User: The target is a DUF6894 domain-containing protein from Neorhizobium sp. JUb45, and the binder is an antibody Fv.

Target: MPKFYFHLRDGQDLAADPEGAEFESLEAARKEAINSARELLSQRILRGDVVDGQAFELTSEDGTVAVIVRFKDVMRLE

Starting antibody: VH: QVQLQQPGTDLVKPGASVKLSCKASGYTFTGYIMHWVKQRPGQGLEWIGNITAYIDYTNQNEKFKNKATLTVDKSSSTAYMHLSSLTSEDSAVYYCAIRDPMLAYWGQGTTLTVSS VL: DIVMTQSQKFMSTSVGDRVSVTCKASQNVNNYVAWYQQKPGQSPKALIYSATTRLSGVPDRFTGSGSGTDFTLTISDVQSEDLTEYFCEQSNSSPYTFGGGTKLEIK

Predicted starting complex, target first:
Amino acid sequence: MPKFYFHLRDGQDLAADPEGAEFESLEAARKEAINSARELLSQRILRGDVVDGQAFELTSEDGTVAVIVRFKDVMRLE
Amino acid sequence: QVQLQQPGTDLVKPGASVKLSCKASGYTFTGYIMHWVKQRPGQGLEWIGNITAYIDYTNQNEKFKNKATLTVDKSSSTAYMHLSSLTSEDSAVYYCAIRDPMLAYWGQGTTLTVSS
Amino acid sequence: DIVMTQSQKFMSTSVGDRVSVTCKASQNVNNYVAWYQQKPGQSPKALIYSATTRLSGVPDRFTGSGSGTDFTLTISDVQSEDLTEYFCEQSNSSPYTFGGGTKLEIK
Repeated sequence: MPKFYFHLRDGQDLAADPEGAEFESLEAARKEAINSARELLSQRILRGDVVDGQAFELTSEDGTVAVIVRFKDVMRLE
Repeated sequence: QVQLQQPGTDLVKPGASVKLSCKASGYTFTGYIMHWVKQRPGQGLEWIGNITAYIDYTNQNEKFKNKATLTVDKSSSTAYMHLSSLTSEDSAVYYCAIRDPMLAYWGQGTTLTVSS
Repeated sequence: DIVMTQSQKFMSTSVGDRVSVTCKASQNVNNYVAWYQQKPGQSPKALIYSATTRLSGVPDRFTGSGSGTDFTLTISDVQSEDLTEYFCEQSNSSPYTFGGGTKLEIK
């Protein structure tokens, strides 16, 4: 099972995921990243913090960024 | 007004440990990443690591993996760096810093002197 | 680790001149480069984030340029207070790394 790291990009800052996790696929990892981003975004909204500039950089073991999940893009505004 | 308060100096003996503090005020502490940077005289700047209070990530430069431990106390809005097994190579100024574009701020630094 | 090289440790200039401080990354760092100024006895002060974005309160004579591996901090109309030390930093990848610094001195 491929391993992915959910590194947090916050503006130009990077806070690396020290552990990572194994997923059945990149798409499974992407879905988990969306769920995690929604949770963190809700906390920032409650605090009244700026919600622009945060993203997960889903990074494989070789250091390649496979997918970027921007926090502001995970909202459903229906 | 953003402030990162650090003690100005600390004098310690070789082999001891020290816990350096960085008390934050004037912003939402848990919303930002805290960085620690080492500067020896004439040596430039070395990034030690960062810690995020809101996602519980702690990262350290591999050079400091067994030297420095980063923690936060959310209730007091204080970041800490624990330095162990001190040697003269650890004598330096240690800064805490926030690198957000709207809140770019560095503490004044703590001058640590390791001397017998 | 990504090495940030500031090839000139010292640069001589005069008040009113234009000077450019360079920084070269050992691999692509996109635009995740910051520039800092440090006066003696003081903590670093951020001037530029994201290679080109001037921070609030920074005089417009400071200009950042470049992307990828080659970055430049340009100071137009150099003032006496600008005759101090400048560092670049990359935050593309952990660990963050700084350039070795460039001191601007009066000619």

What is the site like?

Expert: It centres on the target's strands and loops from Phe6 to Pro18, with Arg44, Arg47 and Asp49 nearby. All structures and binding effects here are predicted, not measured. Numbering is sequential along each chain, and "the template" means the best design so far.

User: What does heavy R99Q do?

Expert: Heavy Arg99, in CDR-H3, forms a salt bridge with target Asp13. With glutamine, computed binding goes down sharply. No reliable pose emerges, probably because a neutral amide cannot replace the charge pairing.

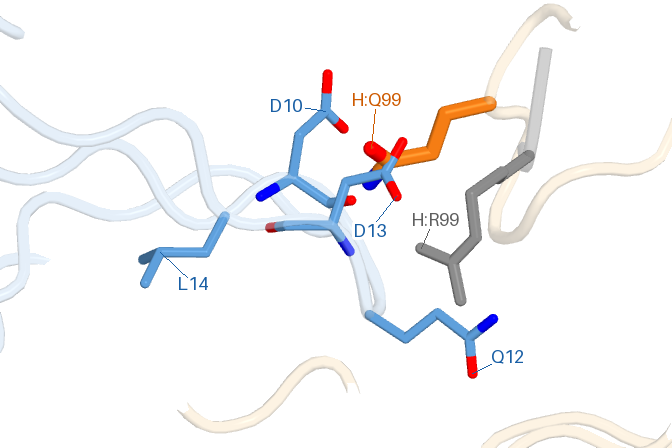
Heavy R99Q overlaid on the template's pose, with the old side chain gray, the new one orange, and target Asp10, Gln12, Asp13 and Leu14 blue. In every panel, a dashed line is a polar contact in that particular model; only those that persist from model to model count as bonds in the text.

User: And heavy T52I?

Expert: Heavy Thr52, in CDR-H2, only grazes target Ala15. The mutation is predicted to impair binding severely. The antibody's placement becomes uncertain; perhaps a larger, nonpolar residue does not fit here.

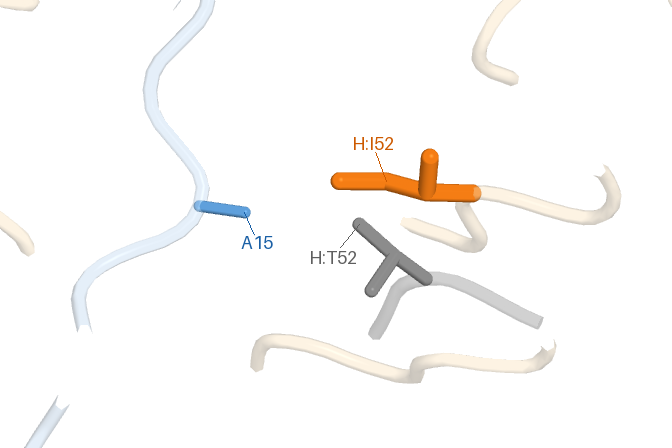
Heavy T52I beside target Ala15.

User: What about heavy Y57A?

Expert: This CDR-H2 tyrosine hydrogen-bonds to the target's Phe6 backbone and lies against Leu8 and Ala15 through Pro18. Predicted affinity decreases greatly. There is no dependable pose, plausibly because alanine supplies neither the broad surface nor the bond.

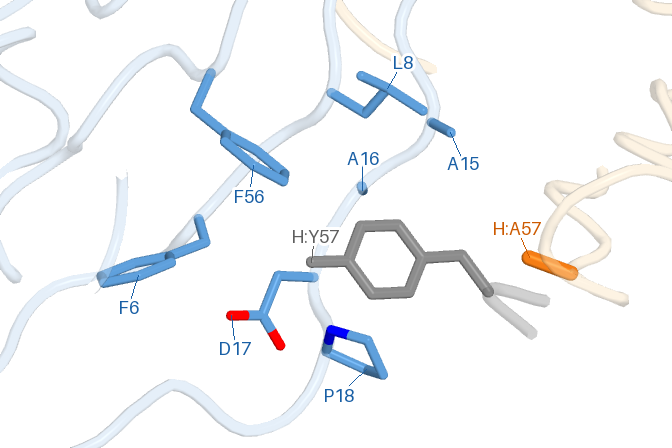
Heavy Y57A among target Phe6, Leu8, Ala15 through Pro18, and Phe56.

User: How does heavy N50V fare?

Expert: Heavy Asn50, in CDR-H2, hydrogen-bonds to the backbone of target Leu14. The modelled interaction gets much weaker. The complex is poorly defined, likely because valine's side chain cannot satisfy that backbone group.

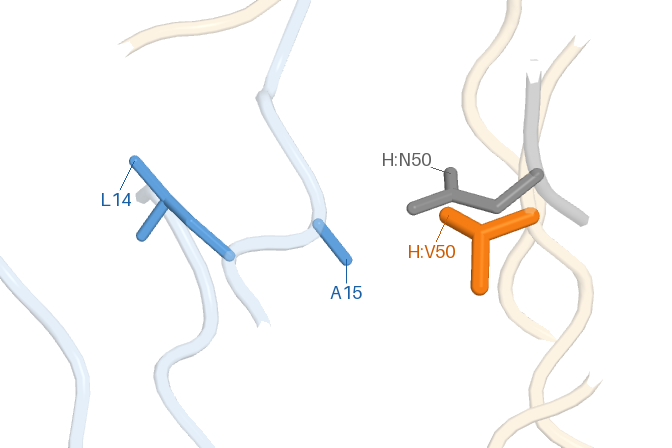
Heavy N50V near target Leu14 and Ala15.

User: And heavy Y57F?

Expert: The tyrosine's ring covers the target around Ala16, while its hydroxyl reaches the Phe6 backbone. Phenylalanine is predicted to be highly damaging. As with alanine, no trustworthy pose results, suggesting that the ring is insufficient without its hydroxyl.

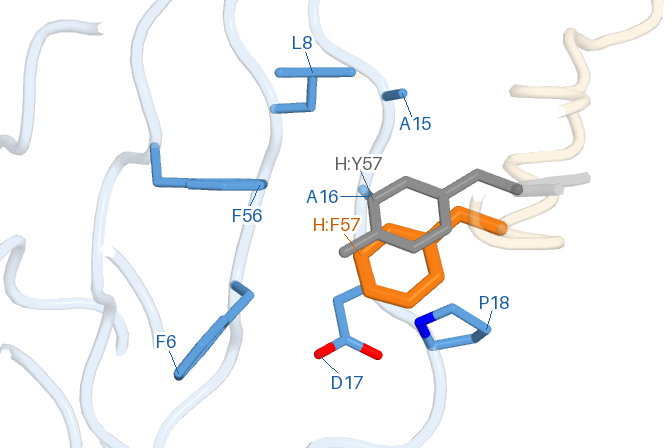
Heavy Y57F among target Phe6, Leu8, Ala15 through Pro18, and Phe56.

User: What if heavy Y54D and heavy N59Q come together?

Expert: In CDR-H2, Tyr54 rests on target Leu8 and hydrogen-bonds to Asp10, while heavy Asn59 touches target Ala16 and bonds to its backbone. Computed binding falls steeply, leaving the pose unresolved. Aspartate may repel target Asp10, or glutamine may be too long, but their effects cannot be separated.

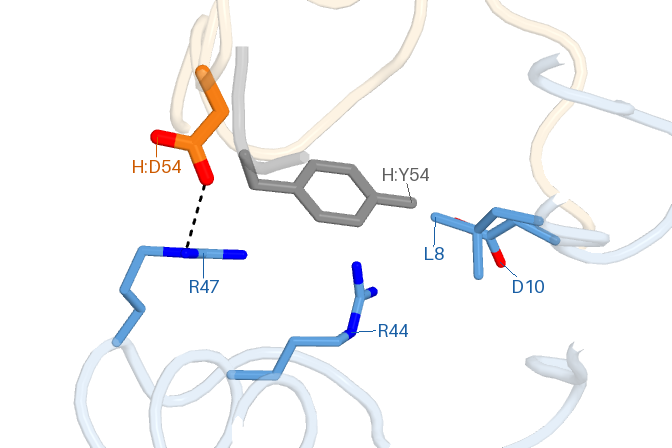
Heavy Y54D with target Leu8, Asp10, Arg44 and Arg47.

User: What happens with heavy I33A?

Expert: Heavy Ile33, in CDR-H1, sits against target Asp13. This candidate's predicted affinity is far lower, with no convincing pose. Alanine may leave a gap beside the polar bonds to that aspartate.

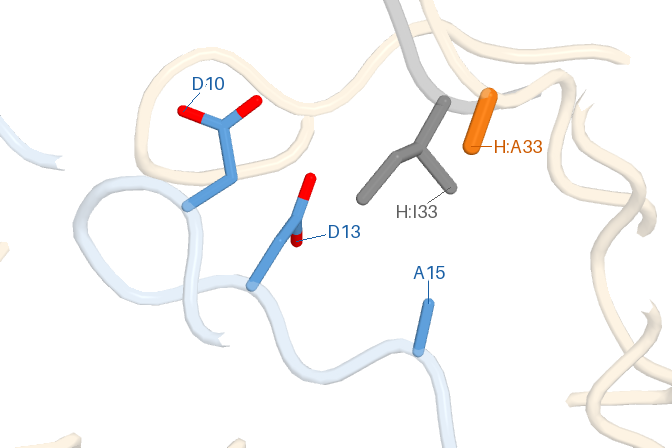
Heavy I33A overlaid on the template's pose, near target Asp10, Asp13 and Ala15.

User: How about heavy T28S with heavy L103I?

Expert: Thr28, in CDR-H1, brushes target Arg47 and Asp49; Leu103, in CDR-H3, has no consistent target contact. The pair is predicted to improve binding, and this candidate becomes the template. Heavy Ser28 hydrogen-bonds to target Asp49, and heavy Arg99 gains packing against target Asp13. The new bond may help, though heavy Ile103, still without a lasting contact, could contribute indirectly.

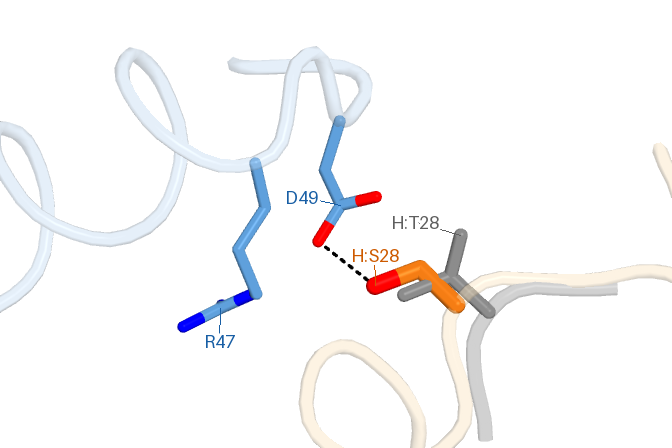
Heavy T28S beside target Arg47 and Asp49.

User: What does light Y32R do?

Expert: Light Tyr32, in CDR-L1, leans on target Arg9 and Gln12. The modelled interaction gets far weaker, and the pose is unreliable. Losing the ring and bringing positive charge near target Arg9 could both matter.

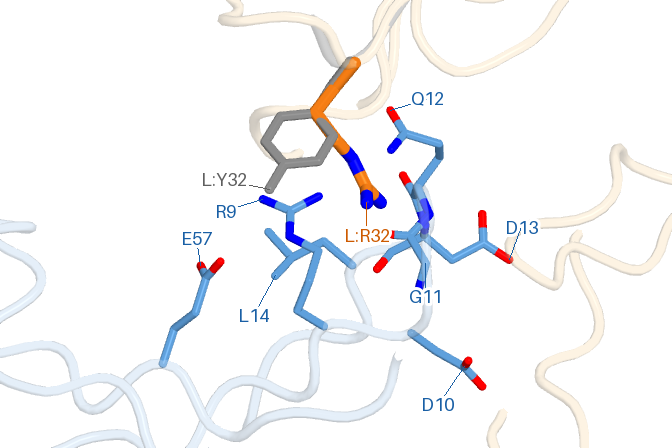
Light Y32R overlaid on the template's pose, with target Arg9 through Leu14 and Glu57.

User: And heavy T30I?

Expert: Heavy Thr30, in CDR-H1, scarcely reaches target Arg47. Computed binding goes up, so the mutation joins the template. Isoleucine nestles against that arginine, probably using the hydrocarbon stretch that even a charged side chain offers.

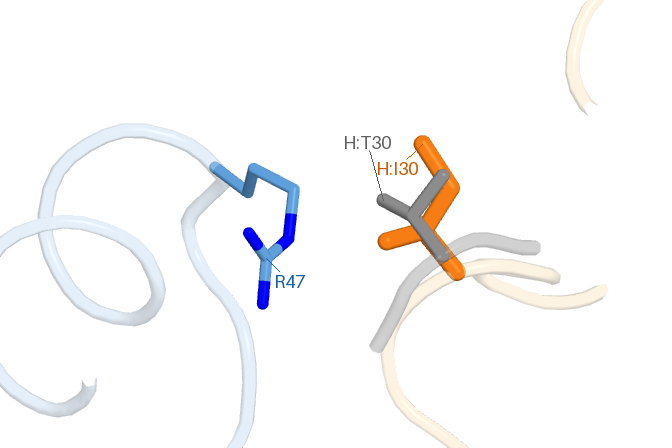
Heavy T30I beside target Arg47.

User: What about light Y32D?

Expert: This replaces the ring lying against target Arg9 and Gln12. Predicted affinity decreases sharply, with no settled pose. Since both charges fare badly here, the missing aromatic surface is the likelier explanation.

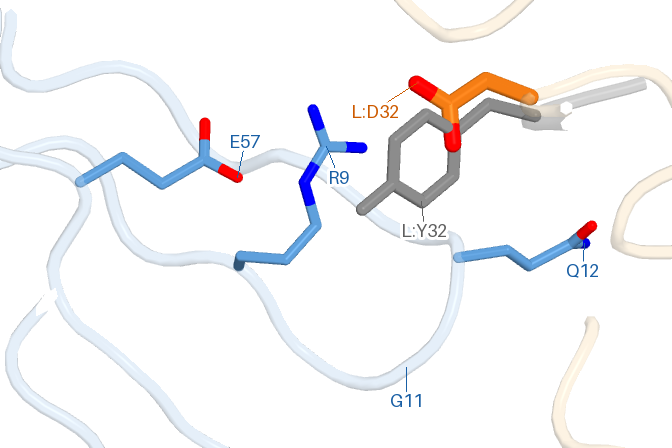
Light Y32D overlaid on the template's pose, with target Arg9, Gly11, Gln12 and Glu57.

User: How does heavy S28H compare?

Expert: The template's serine hydrogen-bonds to target Asp49. Histidine is predicted to be very damaging. It also bonds to Asp49, so the contacts do not explain the loss.

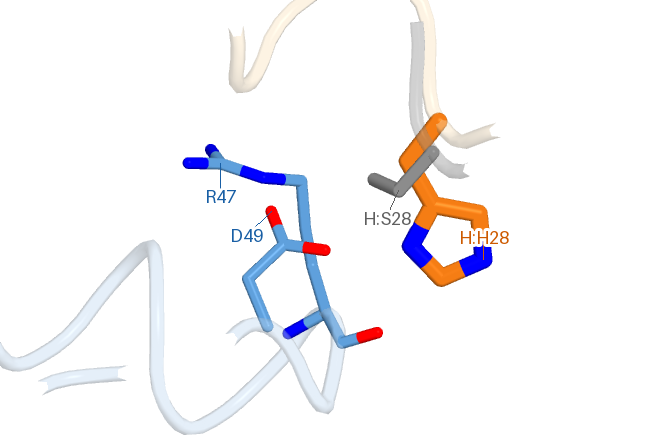
Heavy S28H near target Arg47 and Asp49.

User: And light S91T?

Expert: Light Ser91, in CDR-L3, hydrogen-bonds through its backbone to target Arg9, and also bonds to the target's Gln12 backbone. Computed binding goes down. Threonine keeps both bonds, leaving the cause unclear, though its extra methyl might fit awkwardly.

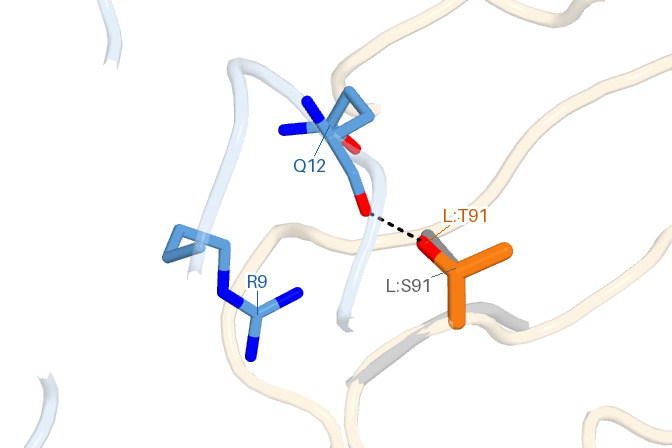
Light S91T with target Arg9 and Gln12.

User: What comes of light S94N?

Expert: Light Ser94, also in CDR-L3, skims target Leu14. Asparagine is predicted to be advantageous and enters the template. It makes only glancing contact with target Leu14 and Ala16. Elsewhere, heavy Asn59 now meets target Ala15 and heavy Arg99 meets target Gln12, while light Tyr96 loses its hydrogen bond to target Asp13. The benefit may come from a small resettling of the interface.

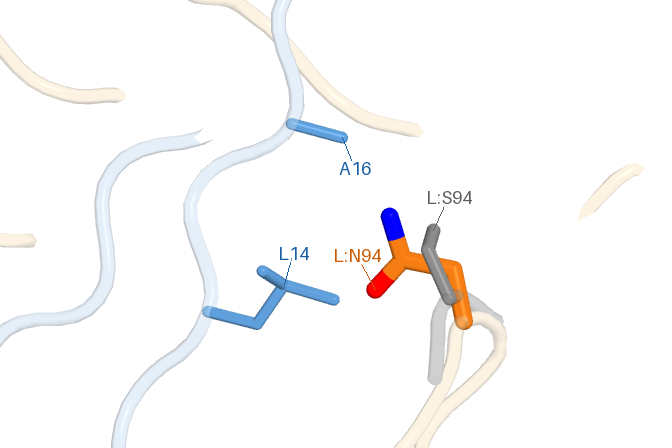
Light S94N near target Leu14 and Ala16.

User: What about heavy G31E plus light S50Y?

Expert: Both original residues hydrogen-bond through their backbones: Gly31 in CDR-H1 to target Arg44, and Ser50 in CDR-L2 to target Gln12. Together the mutations are predicted to impair binding greatly. Yet those bonds persist, glutamate adds salt bridges to target Arg44 and Arg47, and tyrosine covers target Gly11 and Gln12, bonding to the latter's backbone. However, glutamate also approaches target Asp49, and heavy Asn59 loses its packing against target Ala15. Repulsion or crowding may outweigh the gains, with neither mutation clearly responsible.

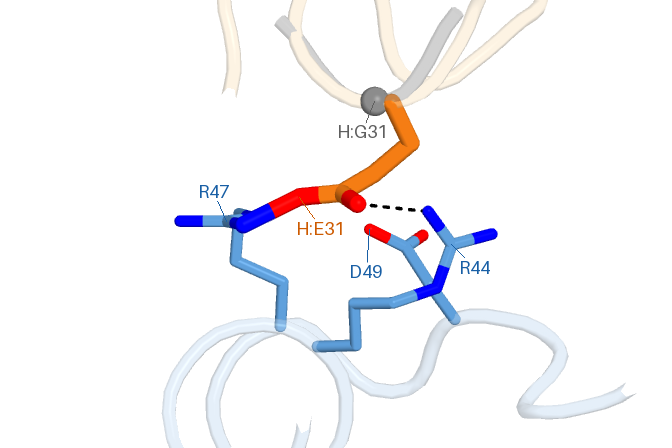
Heavy G31E among target Arg44, Arg47 and Asp49.

User: And light S50N with light Y96H?

Expert: Light Ser50 has that backbone bond to target Gln12; Tyr96, in CDR-L3, presses against target Leu14 and hydrogen-bonds to its backbone. The modelled interaction becomes much weaker. Asparagine retains the Gln12 bond, but histidine hardly reaches target Asp13 and Leu14. Losing tyrosine's contacts seems a likely cause, although neither mutation appears alone.

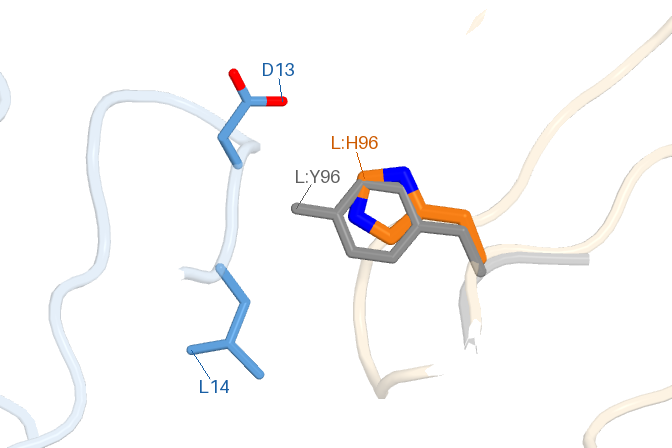
Light Y96H beside target Asp13 and Leu14.

User: How do heavy N50I and heavy R99L fare together?

Expert: Heavy Asn50 bonds to the target's Leu14 backbone, while heavy Arg99 lies against target Gln12 and Asp13, forming a salt bridge with the latter. Predicted affinity drops heavily, and no credible pose remains. Hydrocarbon side chains presumably cannot replace these polar links, consistent with the earlier single mutations at both positions.

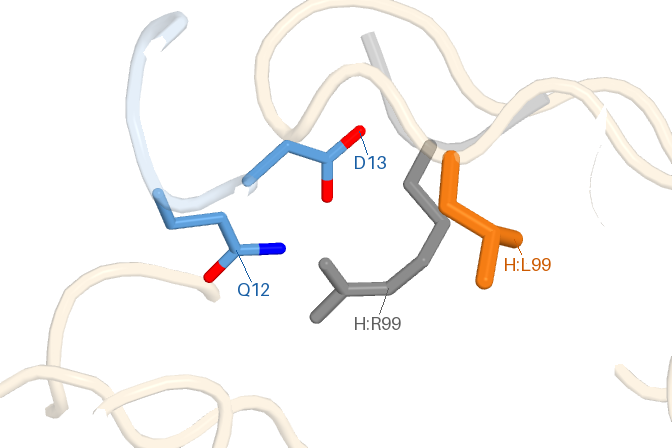
Heavy R99L overlaid on the template's pose, near target Gln12 and Asp13.

User: Which candidate is best overall?

Expert: The template carrying heavy T28S, T30I and L103I with light S94N, whose predicted binding is far better than the starting antibody's.

Its sequence: VH: QVQLQQPGTDLVKPGASVKLSCKASGYSFIGYIMHWVKQRPGQGLEWIGNITAYIDYTNQNEKFKNKATLTVDKSSSTAYMHLSSLTSEDSAVYYCAIRDPMIAYWGQGTTLTVSS VL: DIVMTQSQKFMSTSVGDRVSVTCKASQNVNNYVAWYQQKPGQSPKALIYSATTRLSGVPDRFTGSGSGTDFTLTISDVQSEDLTEYFCEQSNSNPYTFGGGTKLEIK

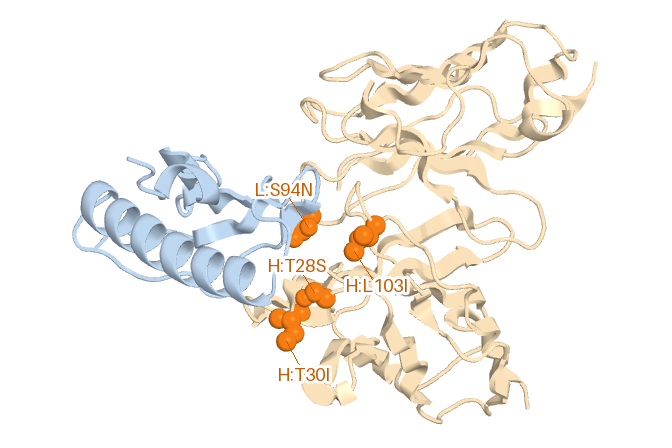
The whole final complex, with the target pale blue, the binder pale orange, and side chains that differ from the start as orange spheres.

User: What does this target want from a binder?

Expert: The predictions favor a polar but well-packed setting for target Asp13: positive charge from heavy Arg99 and nonpolar bulk from heavy Ile33, alongside a hydrogen bond from heavy His35, which no candidate varies. They also favor side chains that hydrogen-bond to the target's exposed backbone, notably heavy Asn50 and Tyr57, hydroxyl included, and an aromatic surface at light 32 against target Arg9 and Gln12. Heavy Tyr54, heavy Asn59 and light Tyr96 look worth keeping, though that evidence comes from paired mutations.

Around this core, the predictions prefer a small serine at heavy 28 near target Asp49, introduced together with heavy Ile103, a hydrophobic isoleucine at heavy 30 against target Arg47, and asparagine at light 94. They disfavor removing the central polar links, putting either charge at light 32, and the bulkier replacements at heavy 28, heavy 52 and light 91. Enlarging heavy 31 and light 50 together is also disfavored: extra contacts, even salt bridges, need not strengthen computed binding.